# A nanobody at the helices of a DUF305 protein

Our starting design is a nanobody, and its target is a DUF305 domain-containing protein from Kribbella, possibly just one domain of it. Every structure and outcome here comes from a prediction model, and none has been tested experimentally.

The target: MAVGVLAAVLLAGCGDPDQKLRDNAAQTARTAASDVNTTRLVVEQLQAHRLWIQPARRMVDDAEKSLGTTADSFSTQQPSTEQSARLYEQVNSTLDDAVAAVTAVRIALGNSDLAAAERQLAALQLSGEDLDQVGELAK

The starting nanobody: QVQLQESGGGLVQAGGSLRLSCVASGRTLDDYTIVWFRQAPGKERKFVAAIRLGRARYAESVKGRFTISRDNAKNTVHLQMNSLKPEDTAVYYCHSFLLRRLEDYWGKGTQVTVSS

Predicted complex (target, then binder):
Amino acid sequence: MAVGVLAAVLLAGCGDPDQKLRDNAAQTARTAASDVNTTRLVVEQLQAHRLWIQPARRMVDDAEKSLGTTADSFSTQQPSTEQSARLYEQVNSTLDDAVAAVTAVRIALGNSDLAAAERQLAALQLSGEDLDQVGELAK
Amino acid sequence: QVQLQESGGGLVQAGGSLRLSCVASGRTLDDYTIVWFRQAPGKERKFVAAIRLGRARYAESVKGRFTISRDNAKNTVHLQMNSLKPEDTAVYYCHSFLLRRLEDYWGKGTQVTVSS
């Protein structure tokens, strides 16, 4: 009798096709937001003369690699419902914006072009806010 | 408000091509992500392709055969569908969203039928 009750509970939990995607989306949004915020802070510290260009290049290169890995990992999700397909595209849309902005900073710093890096601050702020928003939608 | 209207569906034989259009009215959608979904009989709507700021993404089942593009001057998104297969038969819906405004819109859909 007790065995049948435990089996029913476990099966009910395994029957939510959207929960894994929601959990992955929330985790993806948090990790990507951290990479975007790191990139924004690096540019701000360069502006304030509180950071040297070589450590800045390293930090942004690492953020770009982490963001790329995060985006690639999430892209393997396979949404099974219309609702999860919408969340999937919302996350990917925000990751694409974040990747574009972080990559533009990496390129700018590689060229020692702080002005070009500074022009990305608005995009970094917006993509960070969008990642926070999509993380909330995933909960 | 935004209204989306799809066109370009129809009947085509396997191996053929169709070009779908989604025209937006009411507001320019430059900042919006535009997505094509499709719905086969008796199934949920499934992702086909998306475009945002010139970047495109495709479902694996259509990659290499379908191309999404945007003409901002005409506020229009296209889906070029080549090498069509019977399993591409579905109602195709245009969908748009912008997270910052918590907005999403759906078109009415256009039927695509691929005969063997």

Numbering runs sequentially along each chain, without an antibody numbering scheme. The nanobody lies along an acidic helix, with its framework against target E82, A85 and E89, and its CDR2 arginines facing target E89, D96 and D97. CDR3 crosses from target Q90 to a second helical stretch, around D130 and V134. Each round edits the nanobody, starting from the best design so far.

## The charged edges

We begin with D104E in CDR3, where the aspartate only grazes target R86. The result is a better predicted binder, and we keep it. Glutamate forms a salt bridge with target R86, probably because its extra methylene brings the charge within reach.

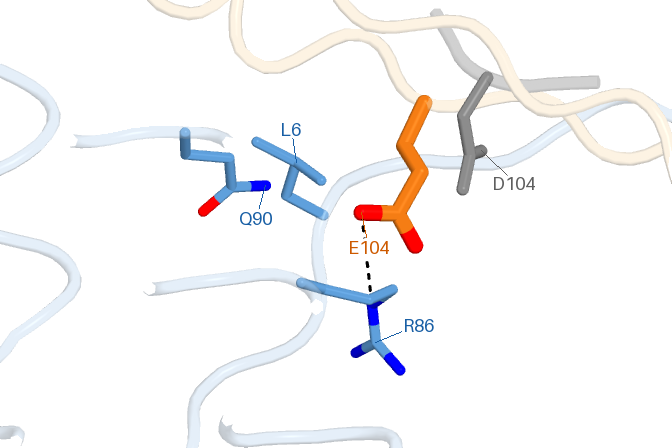
D104E near target R86 and Q90, with the old side chain gray, the new one orange and the target's residues blue. Dashes in these pictures mark polar contacts in a single prediction; the text counts only contacts that most of the models share.

Round 2 is R52Y, in CDR2. The arginine rests against target D97 and pairs with its charge. The predicted effect is strongly negative. Tyrosine lies over target S93, D96 and D97 and hydrogen-bonds to D97, but both binder positions 52 and 55 lose their salt bridges there. In this setting, the new contacts apparently cannot compensate.

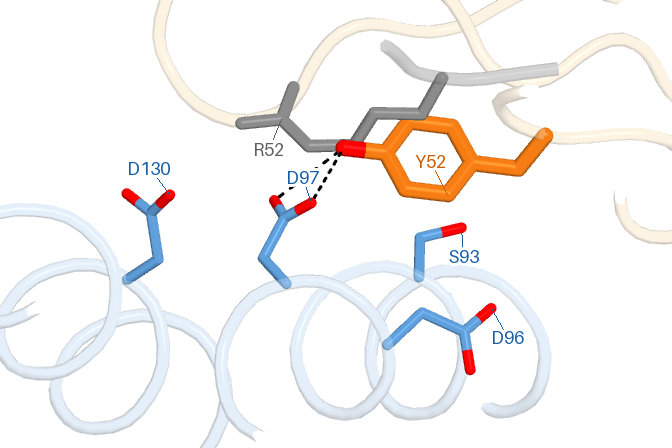
R52Y with target S93, D96 and D97.

Next is R100I in CDR3. This arginine touches target L126 and holds target D130 by a salt bridge and a backbone hydrogen bond. The edit is predicted to weaken binding. Isoleucine merely brushes that area, likely lacking both the reach and the charge.

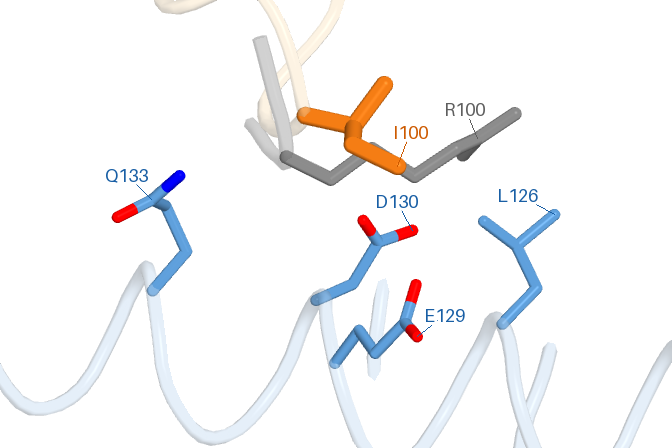
R100I with target L126, E129, D130 and Q133.

R55K changes a CDR2 arginine that leans on target D96 and bridges to target D97. We get a poorer predicted binder. Lysine keeps the charge but pairs with target D96 instead, so in this pose the choice of partner may matter.

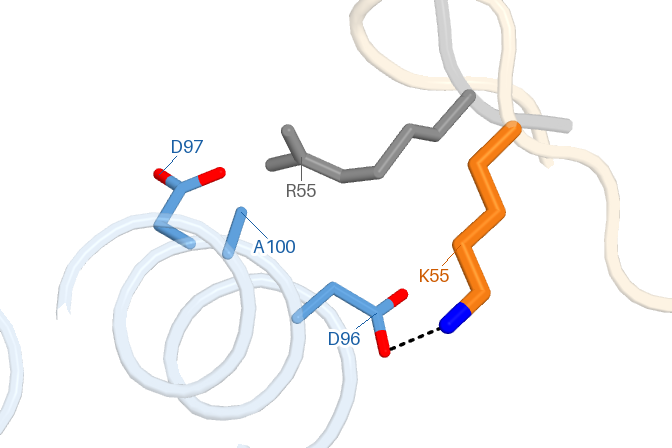
R55K with target D96, D97 and A100.

Round 5, R100Y, returns to the arginine at target L126 and D130. Its predicted effect is negative. The backbone hydrogen bond survives while the salt bridge and packing disappear, again suggesting that this acidic spot prefers a long, positive side chain.

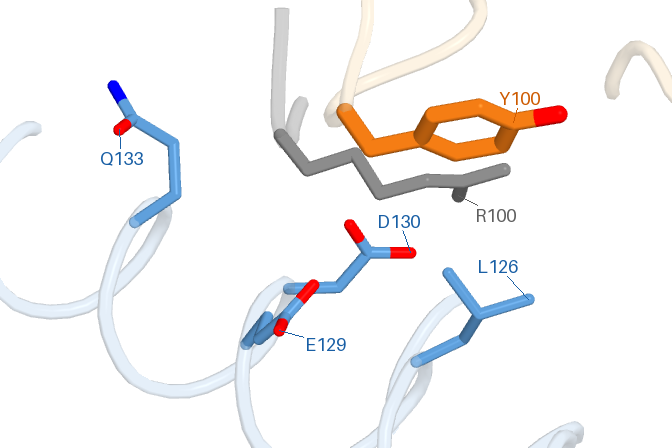
R100Y with target L126, D130 and Q133.

## Across the helical face

Round 6 combines L53S+F97R+L102G. Binder L53 skims target D97, binder F97 sits on target Q90 and S93, and binder L102 touches target Q133. Together the edits are predicted to weaken binding greatly, and no reliable pose emerges. Losing hydrophobic side chains is a plausible cause, but we cannot single out any one.

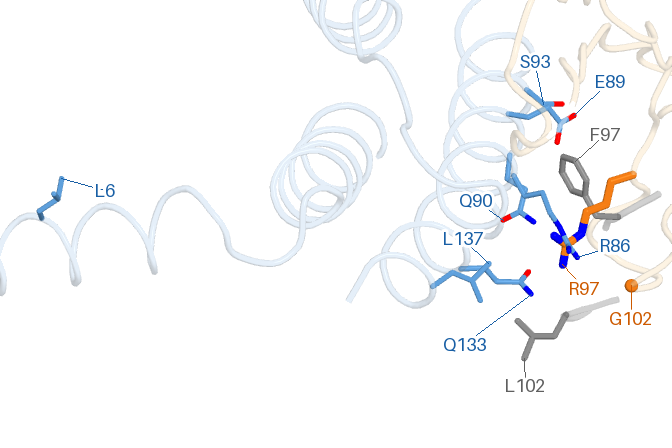
F97R and L102G with target E89, Q90, S93 and Q133.

R52M again replaces the arginine paired with target D97. This is a far poorer predicted binder, which the model cannot place with confidence. Methionine offers the aspartate neither a charge nor a hydrogen-bond donor, which may be why.

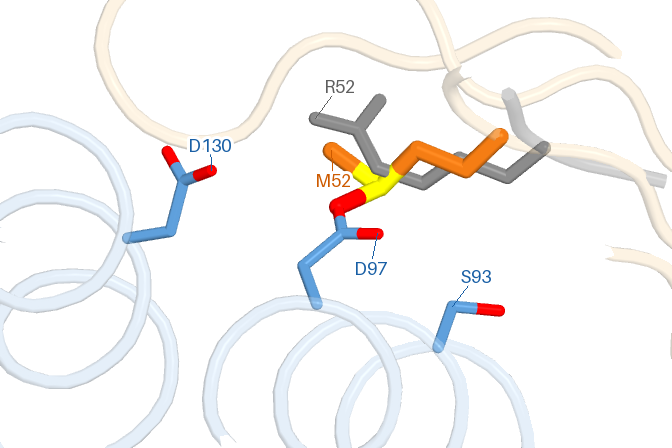
R52M with target S93 and D97.

Now consider L99Y. The CDR3 leucine nestles between the helices, against target Q90, T94, D130, Q133 and V134. The predicted effect is large and negative. Tyrosine hydrogen-bonds to target Q133 but leaves T94 and V134, and the pose shifts, breaking the salt bridges of binder R45 to target E82 and binder R55 to target D97. Perhaps the hydroxyl fits poorly in this partly nonpolar pocket.

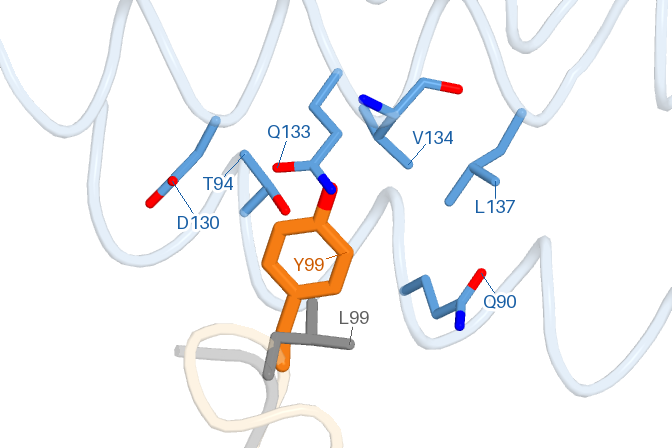
L99Y with target T94, Q133 and V134, the old binder laid onto the new pose.

F97Q, on its own, replaces the ring lying on target Q90 and S93. It is predicted to weaken binding sharply, leaving no dependable pose. A flat hydrophobic surface probably seats against this helix in a way that flexible, polar glutamine cannot.

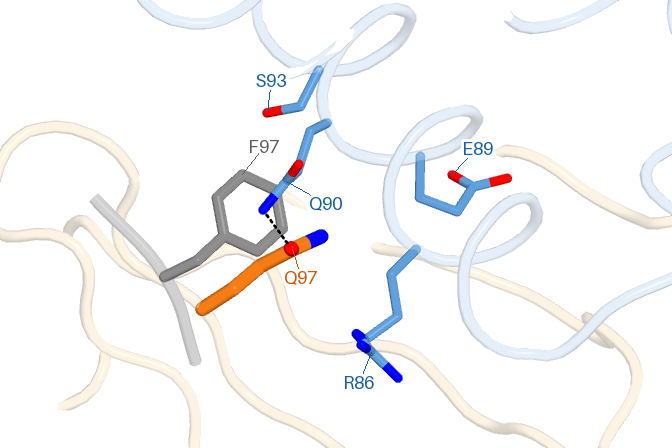
F97Q with target E89, Q90 and S93.

Round 10 is L53H+R100M+Y105V. Binder L53 grazes target D97, binder R100 engages target L126 and D130, and binder Y105 has no lasting target contact. The variant is a much poorer predicted binder. Histidine still only grazes, valine stays clear, and methionine gives up the bonds to target D130. That loss fits the earlier edits at position 100, though the other two may contribute.

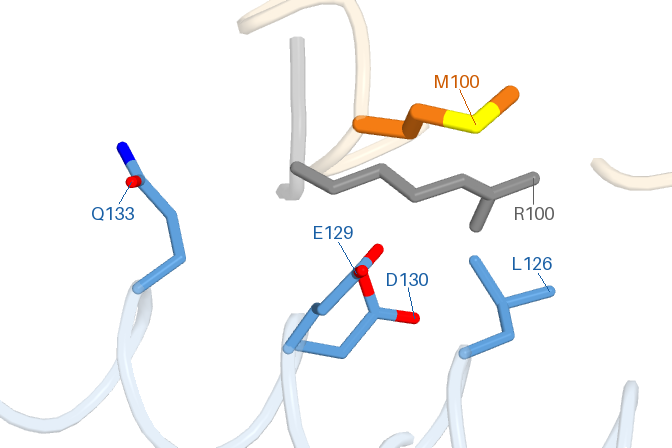
R100M with target L126, D130 and Q133.

Round 11 is Y32H+R52Y+L99F. Binder Y32, in CDR1, makes no regular target contact, binder R52 pairs with target D97, and binder L99 occupies the pocket between the helices. The combination is predicted to strengthen binding, and all three edits join D104E in the best design so far.

Phenylalanine keeps leucine's contacts and extends to target L137. Tyrosine covers target S93, D96 and D97, hydrogen-bonding to D97, while histidine stays off the interface. The pose shifts: binder V35 meets target E89 and binder K46 bonds to the backbone of target S80, but binder R55 loses its bridge to target D97. R52Y alone was unfavorable in the predictions, so its effect seems to depend on its company.

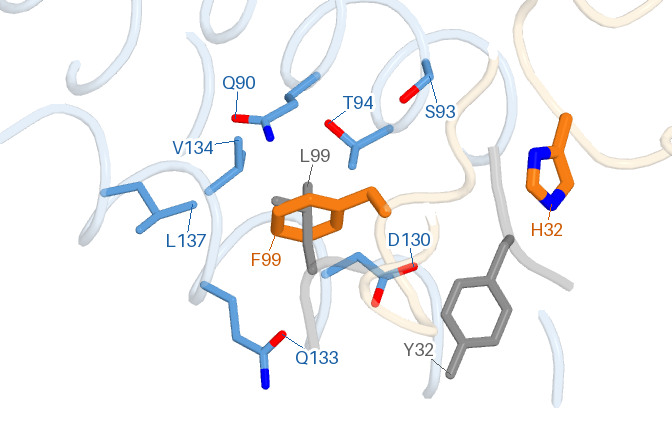
L99F and Y32H, with target Q90, T94, V134 and L137.

## The CDR loops in the shifted pose

Y52E replaces the tyrosine spread over target S93, D96 and D97. The predicted effect is negative. Glutamate hydrogen-bonds to target S93, but brings its negative charge close to both aspartates, which likely repel it.

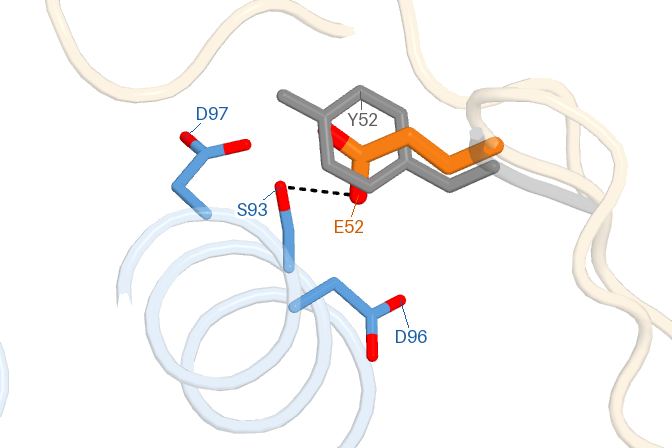
Y52E with target S93, D96 and D97.

Round 13 is R57T+F97W+F99W. Binder R57 bridges to target E89 and D96 and touches N92, binder F97 covers target E89, Q90 and S93, and binder F99 fills the pocket. Predicted binding weakens greatly, with no trustworthy pose. Lost charge or excess bulk could be responsible, and this round cannot separate them.

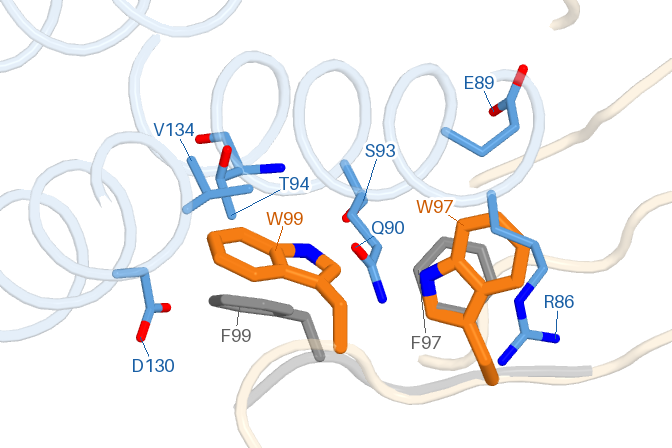
F99W and F97W with target Q90, T94 and V134, the variant laid onto the earlier design's pose.

L29F alters a CDR1 leucine with no consistent target contact. The predicted effect is about neutral, so we retain leucine. Phenylalanine stays away from the target too, which probably explains the indifference.

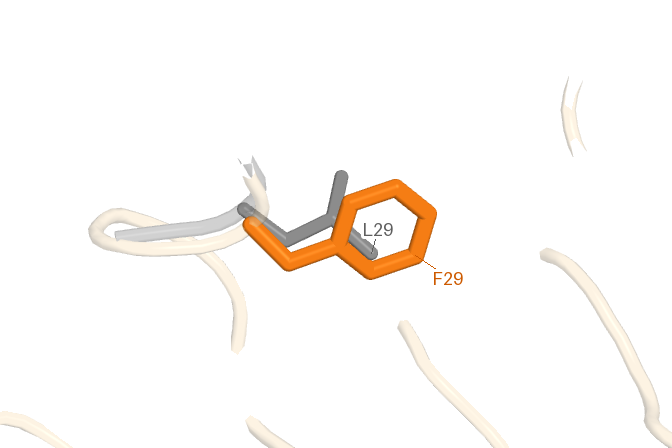
L29F, with no target residue close enough to be drawn.

R57F puts a ring in place of the CDR2 arginine that spans target E89, N92 and D96. Out comes a far poorer predicted binder, with no settled placement. Bulk apparently cannot substitute for a positive charge between two carboxylates.

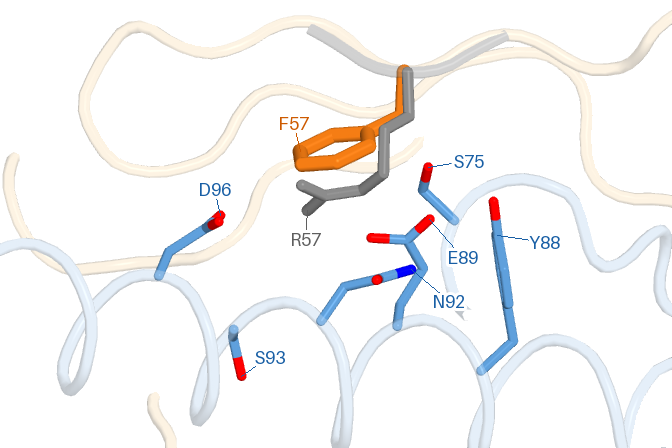
R57F with target E89, N92 and D96, the variant laid onto the earlier design's pose.

R57T swaps the same arginine, with its bridges to target E89 and D96, for a small polar residue. The predicted effect is strongly negative, and the pose is again uncertain. Threonine cannot make those bridges either, and this edit alone could account for round 13.

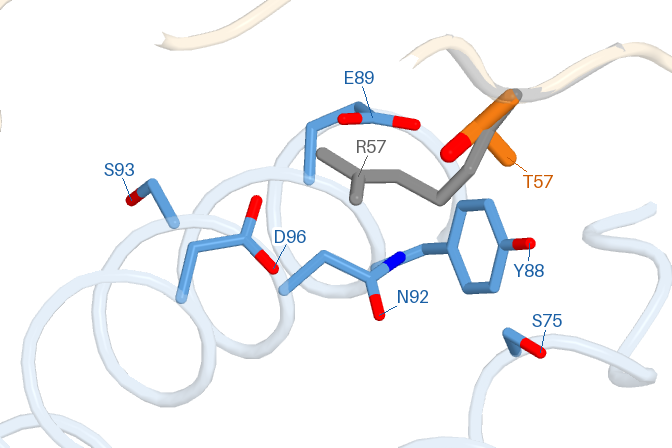
R57T with target E89, N92 and D96, the variant laid onto the earlier design's pose.

F99L restores leucine where the ring touches target Q90, T94, D130, Q133, V134 and L137. It is predicted to weaken binding considerably. Leucine now reaches only target Q133 and V134. Because H32 and Y52 remain, this isolates F99 as important to round 11's gain, probably through filling the pocket.

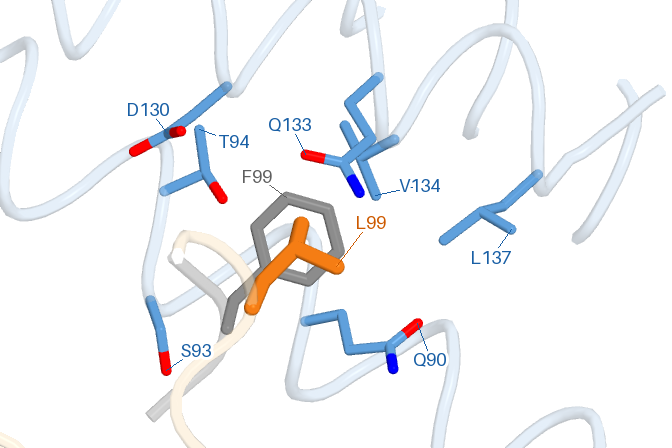
F99L with target T94, Q133, V134 and L137.

Round 18 is R55P. In the shifted pose, this arginine only skirts target D96 and V99. The predicted effect is positive, and we carry the edit forward. Proline has no sustained target contact, but binder G54 gains a backbone hydrogen bond to target D96, binder T33 regains its bond to target S93, and binder R57 settles against target E89. With the arginine's salt bridge already gone, there was probably little to lose, and proline may stiffen the loop in a useful shape.

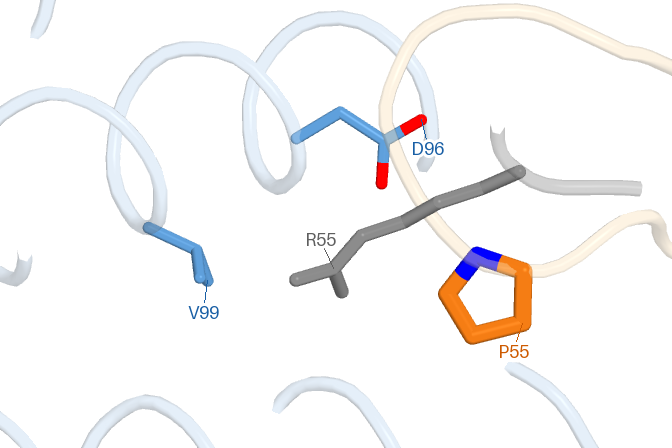
R55P with target D96 and V99.

## What this target wants

The best design overall carries Y32H+R52Y+R55P+L99F+D104E. It is a far better predicted binder than the start, and its interface is modelled with confidence.

Its sequence: QVQLQESGGGLVQAGGSLRLSCVASGRTLDDHTIVWFRQAPGKERKFVAAIYLGPARYAESVKGRFTISRDNAKNTVHLQMNSLKPEDTAVYYCHSFLFRRLEEYWGKGTQVTVSS

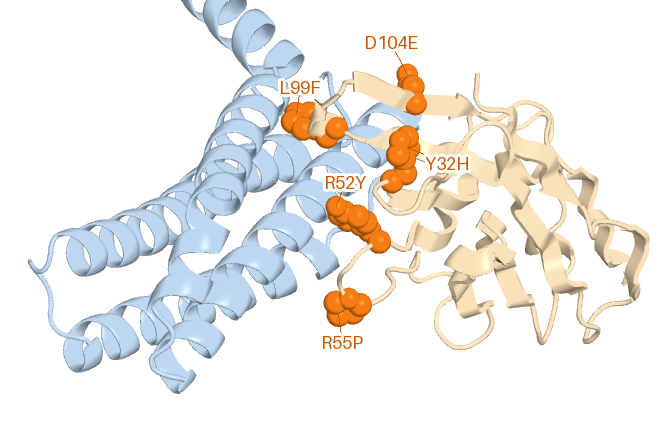
The whole final complex, target pale blue and binder pale orange, with the side chains that differ from the start as orange spheres.

The predictions favor a hydrophobic center bordered by matched charges. Binder F97 lies on the helix at target E89, Q90 and S93, and binder F99 fills the pocket lined by target T94, V134 and L137. Around them, the binder wants arginine at 57 for target E89 and D96, arginine at 100 for target D130, and glutamate at 104 to reach target R86. The framework supports this through F37, R45 and F47, against target A85, E82 and Y88 respectively, though those positions were never varied.

Some preferences depend on context. Tyrosine at binder 52 is favored only in designs that have F99, and proline at 55 was tried only after that position lost its salt bridge. The contribution of binder H32 remains unknown.

In the binder, the predictions argue against uncharged residues at 57 or 100, glutamine at 97, tyrosine or a return to leucine at 99, and methionine or a negative charge at 52, beside the target's aspartates.